The target is a NUDIX domain-containing protein from Rhodobacterales, or possibly one domain of it: MVHSGDEIPSIAFEAGAHIRFVGAKVAVFVGSEIICLLRDDIPTIPWPGHWDVLGGGREEDESPWACAAREAEEECGLELEPSDLLWARQYVNSRGKNVWFFVASVPVERAASISLRDEGKALGRMTPDAYLSHEMAVPQFQQRLVDWIAGL

The starting design was a 90-residue minibinder: DEERIRRAFREYIALIDELLAAGRTDSESLLEEFAPKPIVDIAQAARSGEVTDGRRAVLEFVKRLRLEIIRKVIQARQKAAGAAGQPDDL

A model of the two together, with the target as the first chain:
Amino acid sequence: MVHSGDEIPSIAFEAGAHIRFVGAKVAVFVGSEIICLLRDDIPTIPWPGHWDVLGGGREEDESPWACAAREAEEECGLELEPSDLLWARQYVNSRGKNVWFFVASVPVERAASISLRDEGKALGRMTPDAYLSHEMAVPQFQQRLVDWIAGL
Amino acid sequence: DEERIRRAFREYIALIDELLAAGRTDSESLLEEFAPKPIVDIAQAARSGEVTDGRRAVLEFVKRLRLEIIRKVIQARQKAAGAAGQPDDL
Repeated sequence: MVHSGDEIPSIAFEAGAHIRFVGAKVAVFVGSEIICLLRDDIPTIPWPGHWDVLGGGREEDESPWACAAREAEEECGLELEPSDLLWARQYVNSRGKNVWFFVASVPVERAASISLRDEGKALGRMTPDAYLSHEMAVPQFQQRLVDWIAGL
Repeated sequence: DEERIRRAFREYIALIDELLAAGRTDSESLLEEFAPKPIVDIAQAARSGEVTDGRRAVLEFVKRLRLEIIRKVIQARQKAAGAAGQPDDL
């Protein structure tokens, strides 16, 4: 349960070159489980063979939310709406770049037809407890999920 | 009884720091194999629904402790990955 008053920063929906970020991720709940994407096990990419959340790099001058929503549709056919959002935060990654992390929840019926697209090895679901304890989950996304659970 | 739990917490955190320094980053093992019995007993009681009103504050403390341990393990894994040259692109 989110205790921060469900405030989503208005800048998360703002597009344009003046909005500076390089990508967005979204942890999407279906019931009590998060949709996860198993990254390809290729040594030339970051975090090969690790469980990821949906999301990816920014295209054009899209807003942070538009980036996350576009990636979710591209990766598994999931259509996200702003009313699905529970939480949004901006972070600075290890390269000093601005990135966004969202938490969202969708009704079970909207997730009924999602499927793995061209990226990743597998689409899966796991509880937050399973994701947070998983040794092959991407650690920065585990940390950002912890931030949401802790009410930061 | 609260003093016993607080002491167990301090000793457990010290052990976690030592195990992380030695390269042990398996969070499930750290939470299950090395957790002091009072903390394990309280967590098991919470899962079974046996918590009484008088134990609510202790349950909340244990939940915060669990989250703190998970955070420490994740931070150690992130630090090790950075030292190994694993890029953080998002």

The site centred on the target's helix from P139 to G151. The binder's fourth helix lay against it through L67, R71, I74 and Q78. The binder's tail ran past target W47 and S94, ending with L90 tucked among target V22, G23, K25 and G56.

Every structure here, and every gain, loss or neutral result, was estimated by computation rather than measured. Each design was made from the incumbent, the best design up to that point, and compared with it.

## Design 1: R71->I

Binder R71, in the fourth helix, rested against target Q143 and formed a salt bridge with D147. Replacing it with isoleucine is expected to hurt badly, and the starting design remained the incumbent. The binder could no longer be placed reliably on the target. Isoleucine has neither the reach nor the charge to pair with an aspartate, so the salt bridge was probably an anchor.

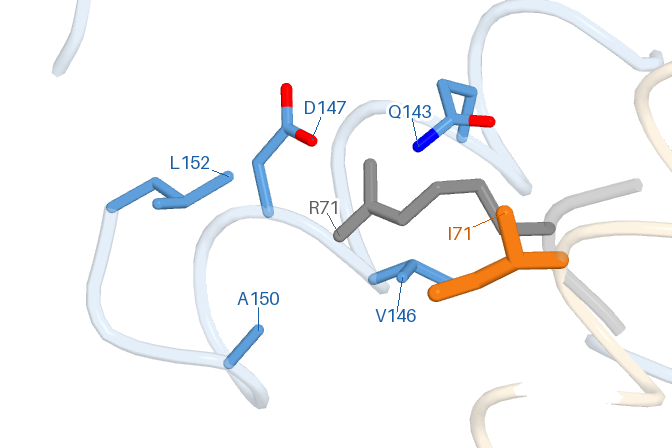
R71->I, with the old side chain in gray, the new one in orange, and target Q143, V146, D147, A150 and L152 in blue. Dashes in these pictures mark polar contacts in a single prediction; the text follows the consensus of the predictions, so the two can differ.

## Design 2: D26->I

Binder D26 sat in a loop near target E135, another negative charge. Isoleucine is expected to make little difference and was not kept. It found no lasting partner, and binder D89 lost touch with target P46. Any repulsion between the acids apparently cost little.

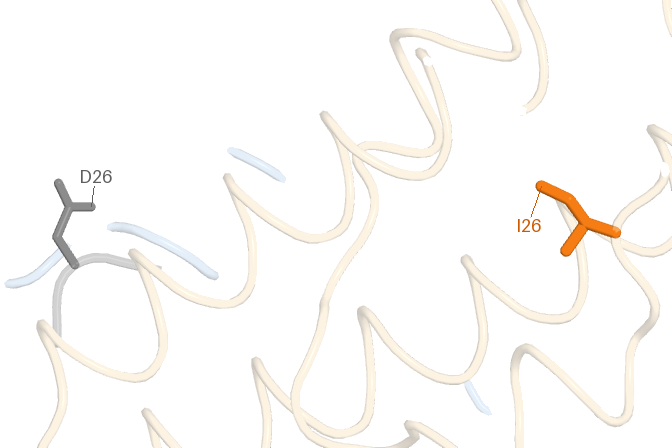
D26->I, with the old binder overlaid on the new pose and no target residue near enough to show.

## Design 3: P38->S

Binder P38, in the loop just before the third helix, had no consistent contact with the target. The change to serine is expected to help, and this design became the incumbent.

S38 itself only grazed target D129, but its neighbours engaged. Binder I39 hydrogen-bonded to D129 through its backbone and packed against target I149, while binder V40 met target P128. Serine often caps the start of a helix, and it may have settled this one against the target. Relief from proline's rigid backbone was another possible cause.

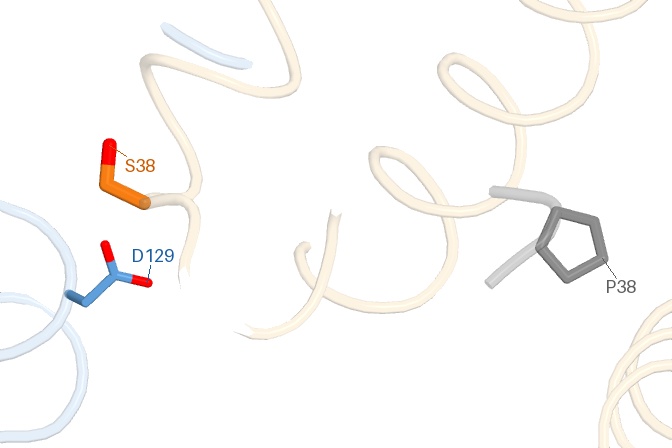
P38->S beside target D129, with the old binder overlaid on the new pose.

## Design 4: E50->L

Binder E50 was a loop residue with no regular partner on the target. Leucine is expected to be neutral here, so the incumbent stood. L50 made no lasting contact either, and presumably had nothing to bury its hydrophobic surface against.

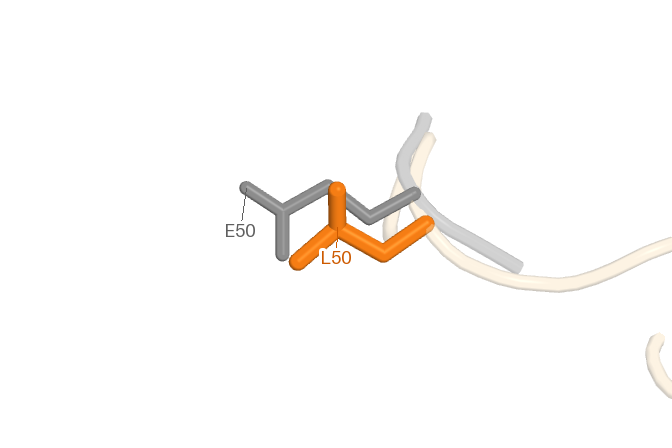
E50->L, with no target residue close enough to draw.

## Design 5: V73->K

Binder V73 belonged to the fourth helix but did not engage the target. Lysine in its place is expected to help, and it was carried forward alongside S38.

K73 did not engage the target either. In the binder's tail, P87 lost its packing with target P46 and D88 its hydrogen bond to target Q140, so the contacts did not explain the gain. Lysine generally suits an exposed helical position better than beta-branched valine, which might have steadied the binder's own fold.

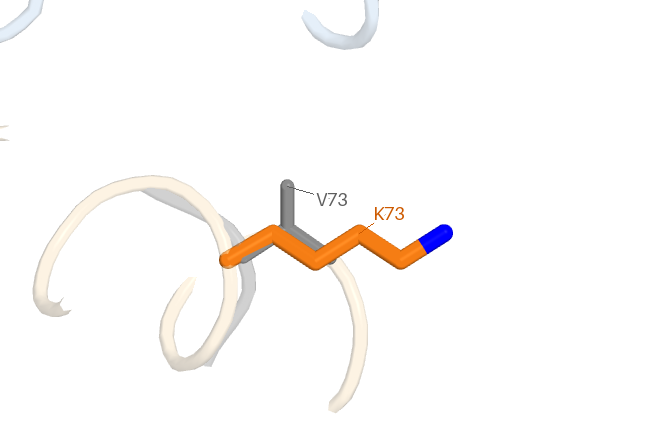
V73->K, with no target residue in drawing range.

## Design 6: Q86->M

In the binder's tail, Q86 lay against target W47 and hydrogen-bonded to its backbone. Methionine is expected neither to help nor to hurt, and glutamine stayed. M86 gave up the hydrogen bond but packed against target P46 and W47, while binder R77 reached target P139 and binder P87 reached P46. The added nonpolar contact may have offset the lost bond.

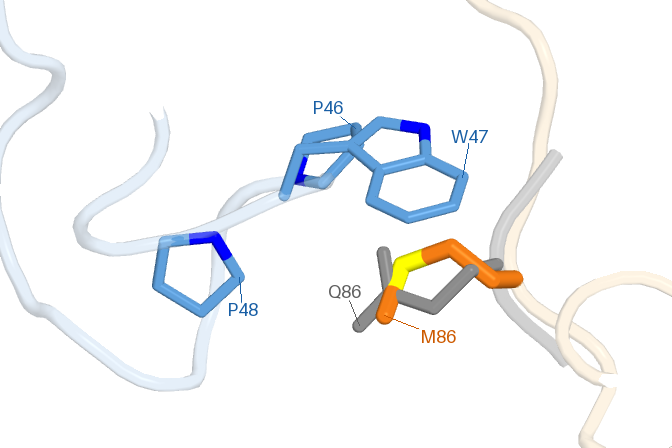
Q86->M with target P46, W47 and P48.

## Design 7: A43->L

Binder A43, in the third helix, touched the target's last residue, L152. Enlarging it to leucine is expected to hurt, and the change was dropped. L43 reached target I149 as well as L152, but binder V40 came away from target W148 and I149, and binder D88 stopped packing against target S94. The larger side chain seemed to gain its contact by displacing a neighbour.

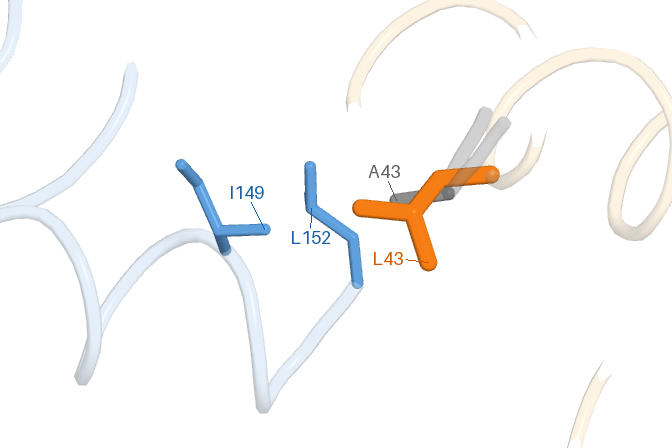
A43->L with target I149 and L152.

## Design 8: Y12->F

Binder Y12 sat in the first helix, outside the interface. No real effect is expected from removing its hydroxyl, and the incumbent was retained. F12 also stayed off the target. Binder D88 lost its hydrogen bonds to target S94, which suggested that those were dispensable.

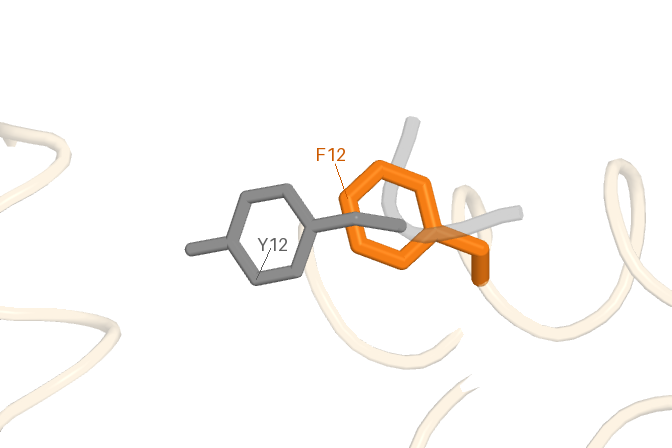
Y12->F, with no target residue near enough to appear.

## Design 9: S38->A

Binder S38 made only glancing contact with target D129. Trimming it to alanine is expected to hurt a great deal, so serine stayed.

A38 had no lasting contact, and binder I39 lost its backbone hydrogen bond to D129 along with its packing against target D129 and I149. Binder D88 regained its bond to target Q140, without rescuing the design. Since both proline and alanine fared worse than serine, the earlier gain probably came from the hydroxyl organising this junction rather than simply from removing proline.

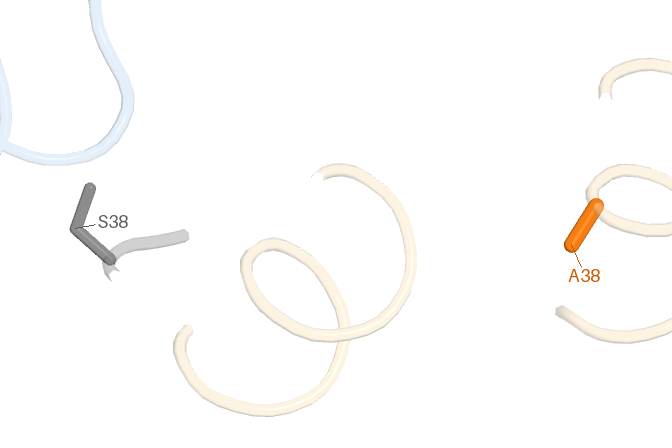
S38->A, with the old binder superimposed on the new pose and no target residue in range.

## Design 10: I70->L

Binder I70, in the fourth helix, leaned on target L132. Its isomer leucine is expected to do about equally well and was not adopted. L70 kept L132 and added target S133, while binder R77 and P87 picked up target P139 and P46, respectively. This hydrophobic spot appeared to accept either branching pattern.

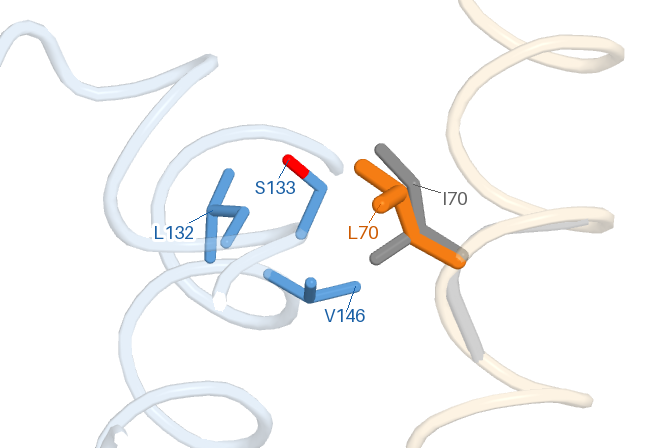
I70->L with target L132, S133 and V146.

## Design 11: A43->R

This change put a long, charged side chain where binder A43 met target L152. It is expected to hurt, and alanine remained.

R43 lay along target W148 and I149 and hydrogen-bonded to the I149 backbone. However, binder V40 lost W148, and binder K63 and D88 lost their bonds to the backbones of target A150 and S94, respectively. Leucine and arginine both disturbed V40 despite their different chemistry, making size the likely problem.

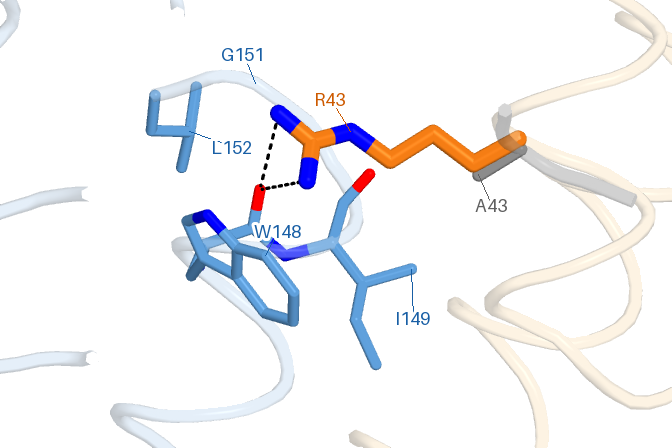
A43->R with target W148, I149, G151 and L152.

## Design 12: D88->E

Binder D88, in the tail, touched target N93, S94 and Q140, with hydrogen bonds to S94 and a salt bridge to R144. Lengthening it to glutamate is expected to be neutral, and the incumbent held. E88 preserved all of this except the bond from its own backbone to S94. The tail was probably flexible enough to absorb the extra methylene.

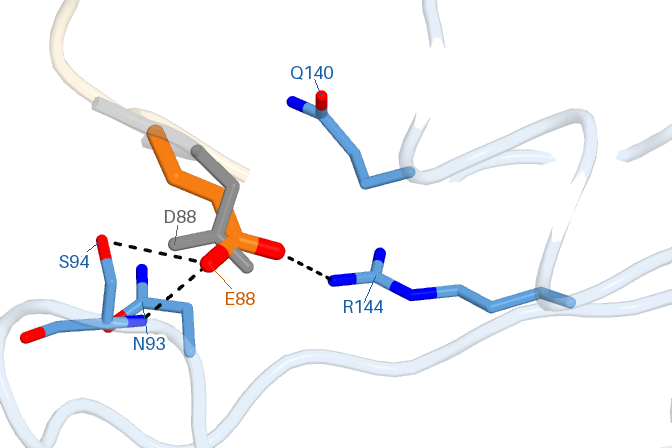
D88->E with target N93, S94, Q140 and R144.

## Design 13: Q75->T

Binder Q75, in the fourth helix, just brushed target Q143. Little change is expected from threonine, which was not carried forward. T75 hydrogen-bonded to Q143, as did binder R71 and Q78. Surface hydrogen bonds compete with water, which may be why these brought no clear benefit.

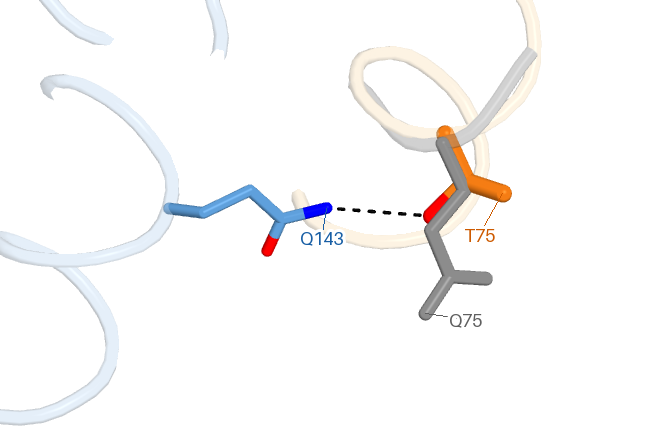
Q75->T beside target Q143.

## Design 14: Q75->S

Binder Q75, with its light touch on target Q143, was next shortened to serine. This too is expected to be neutral, leaving the incumbent in place. S75 only skimmed Q143. With glutamine, threonine and serine performing alike, the position seemed indifferent among these polar side chains.

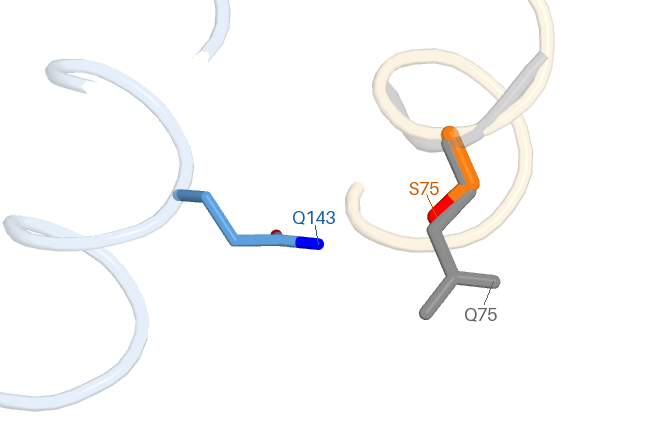
Q75->S beside target Q143.

## Design 15: E33->G

Binder E33, in the second helix, had no stable contact with the target. Glycine is expected to have no appreciable effect and was not kept. G33 also stayed out of the interface. Glycine tends to weaken helices, but no such cost was evident here.

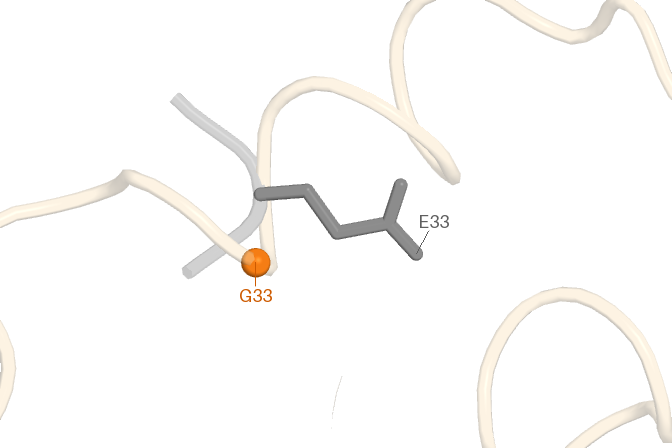
E33->G, with the old binder overlaid on the new pose and no target residue close enough to show.

## Design 16: R77->L

From the fourth helix, binder R77 packed against target E135 and hydrogen-bonded to Q142 and the backbones of E135 and A137. The swap to leucine is expected neither to help nor to hurt, so arginine stayed.

L77 kept only the packing with E135. Binder P87 gained target P46, while binder D88 lost packing and hydrogen bonds with target S94. The arginine's polar network apparently contributed less than its appearance suggested.

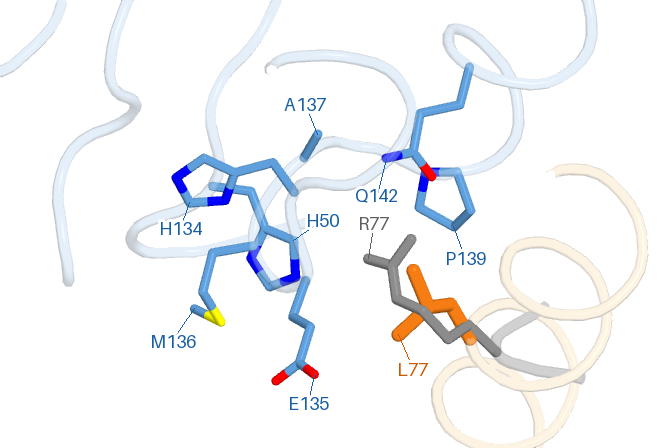
R77->L among target residues including E135, A137, P139 and Q142.

## Design 17: R47->L

Binder R47, in the third helix, rested on target L152. Leucine here is expected to hurt, and it was discarded. L47 made no lasting contact, binder A43 lost L152, and binder V40 lost target W148 and I149. Arginine's reach, and perhaps its attraction to the end of the target chain, may have held this helix in place.

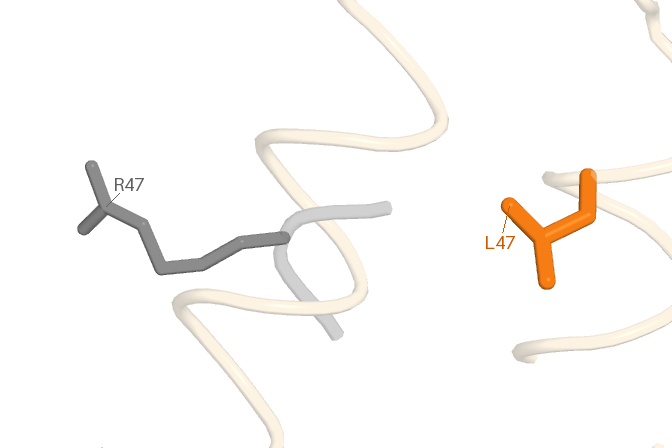
R47->L, with the old binder superimposed on the new pose and no target residue near enough to draw.

## Design 18: K37->Y

Binder K37, in the loop next to S38, had no persistent contact with the target. Tyrosine is expected to help, and this design became the incumbent. Y37 only grazed target D129, while binder R77 gained packing against target P139. These contacts explained little, though the ring may have helped shape the loop leading into the third helix.

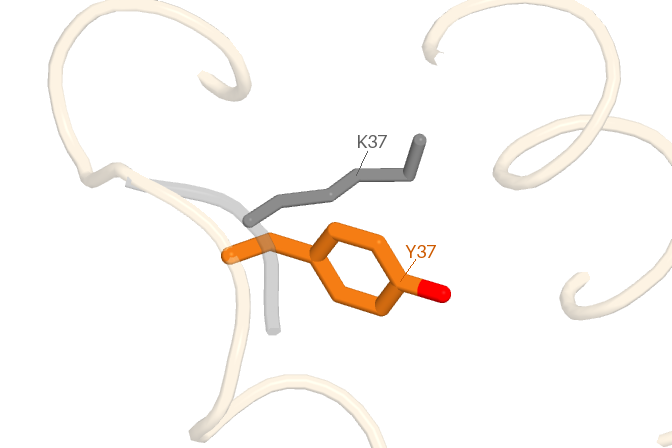
K37->Y, with no target residue close enough to be shown.

## The best design and what the target wants

Design 18 was the best overall, carrying P38->S, V73->K and K37->Y: DEERIRRAFREYIALIDELLAAGRTDSESLLEEFAPYSIVDIAQAARSGEVTDGRRAVLEFVKRLRLEIIRKKIQARQKAAGAAGQPDDL

Together, these changes are expected to help greatly relative to the start, and the interface was modelled with confidence. In that model, binder S38 hydrogen-bonded directly to target D129.

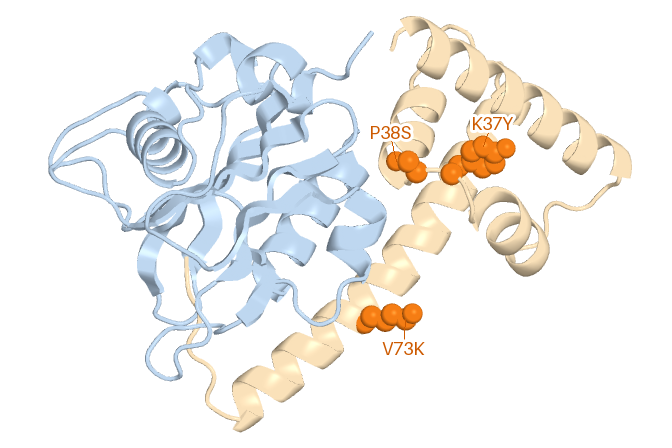
The final complex, with the target in pale blue, the binder in pale orange and the side chains that differ from the start as orange spheres.

The predictions favor a binder helix with hydrophobic side chains at 67, 70 and 74, covering target L132 and the helical face from P139 to A150, and an arginine at 71 to pair with target D147. In the modelled tail, binder L90 sat against target V22 and V99, and either acid served at binder position 88. Binder L67, I74 and L90 were never varied, so their roles rest on contacts alone.

The predictions also favor a second patch, with binder I39 and V40 against target P128, D129, W148 and I149. On the binder, that patch did best with tyrosine at 37, serine at 38, a small alanine at 43 and a long arginine at 47. Away from the contacts, lysine was preferred to valine at 73.

They argue against putting isoleucine at binder position 71 or leucine at 47, removing the hydroxyl at 38, or adding bulk at 43. Extra hydrogen bonds to target Q143 and new hydrophobic residues in binder loops that did not reach the target brought no predicted benefit.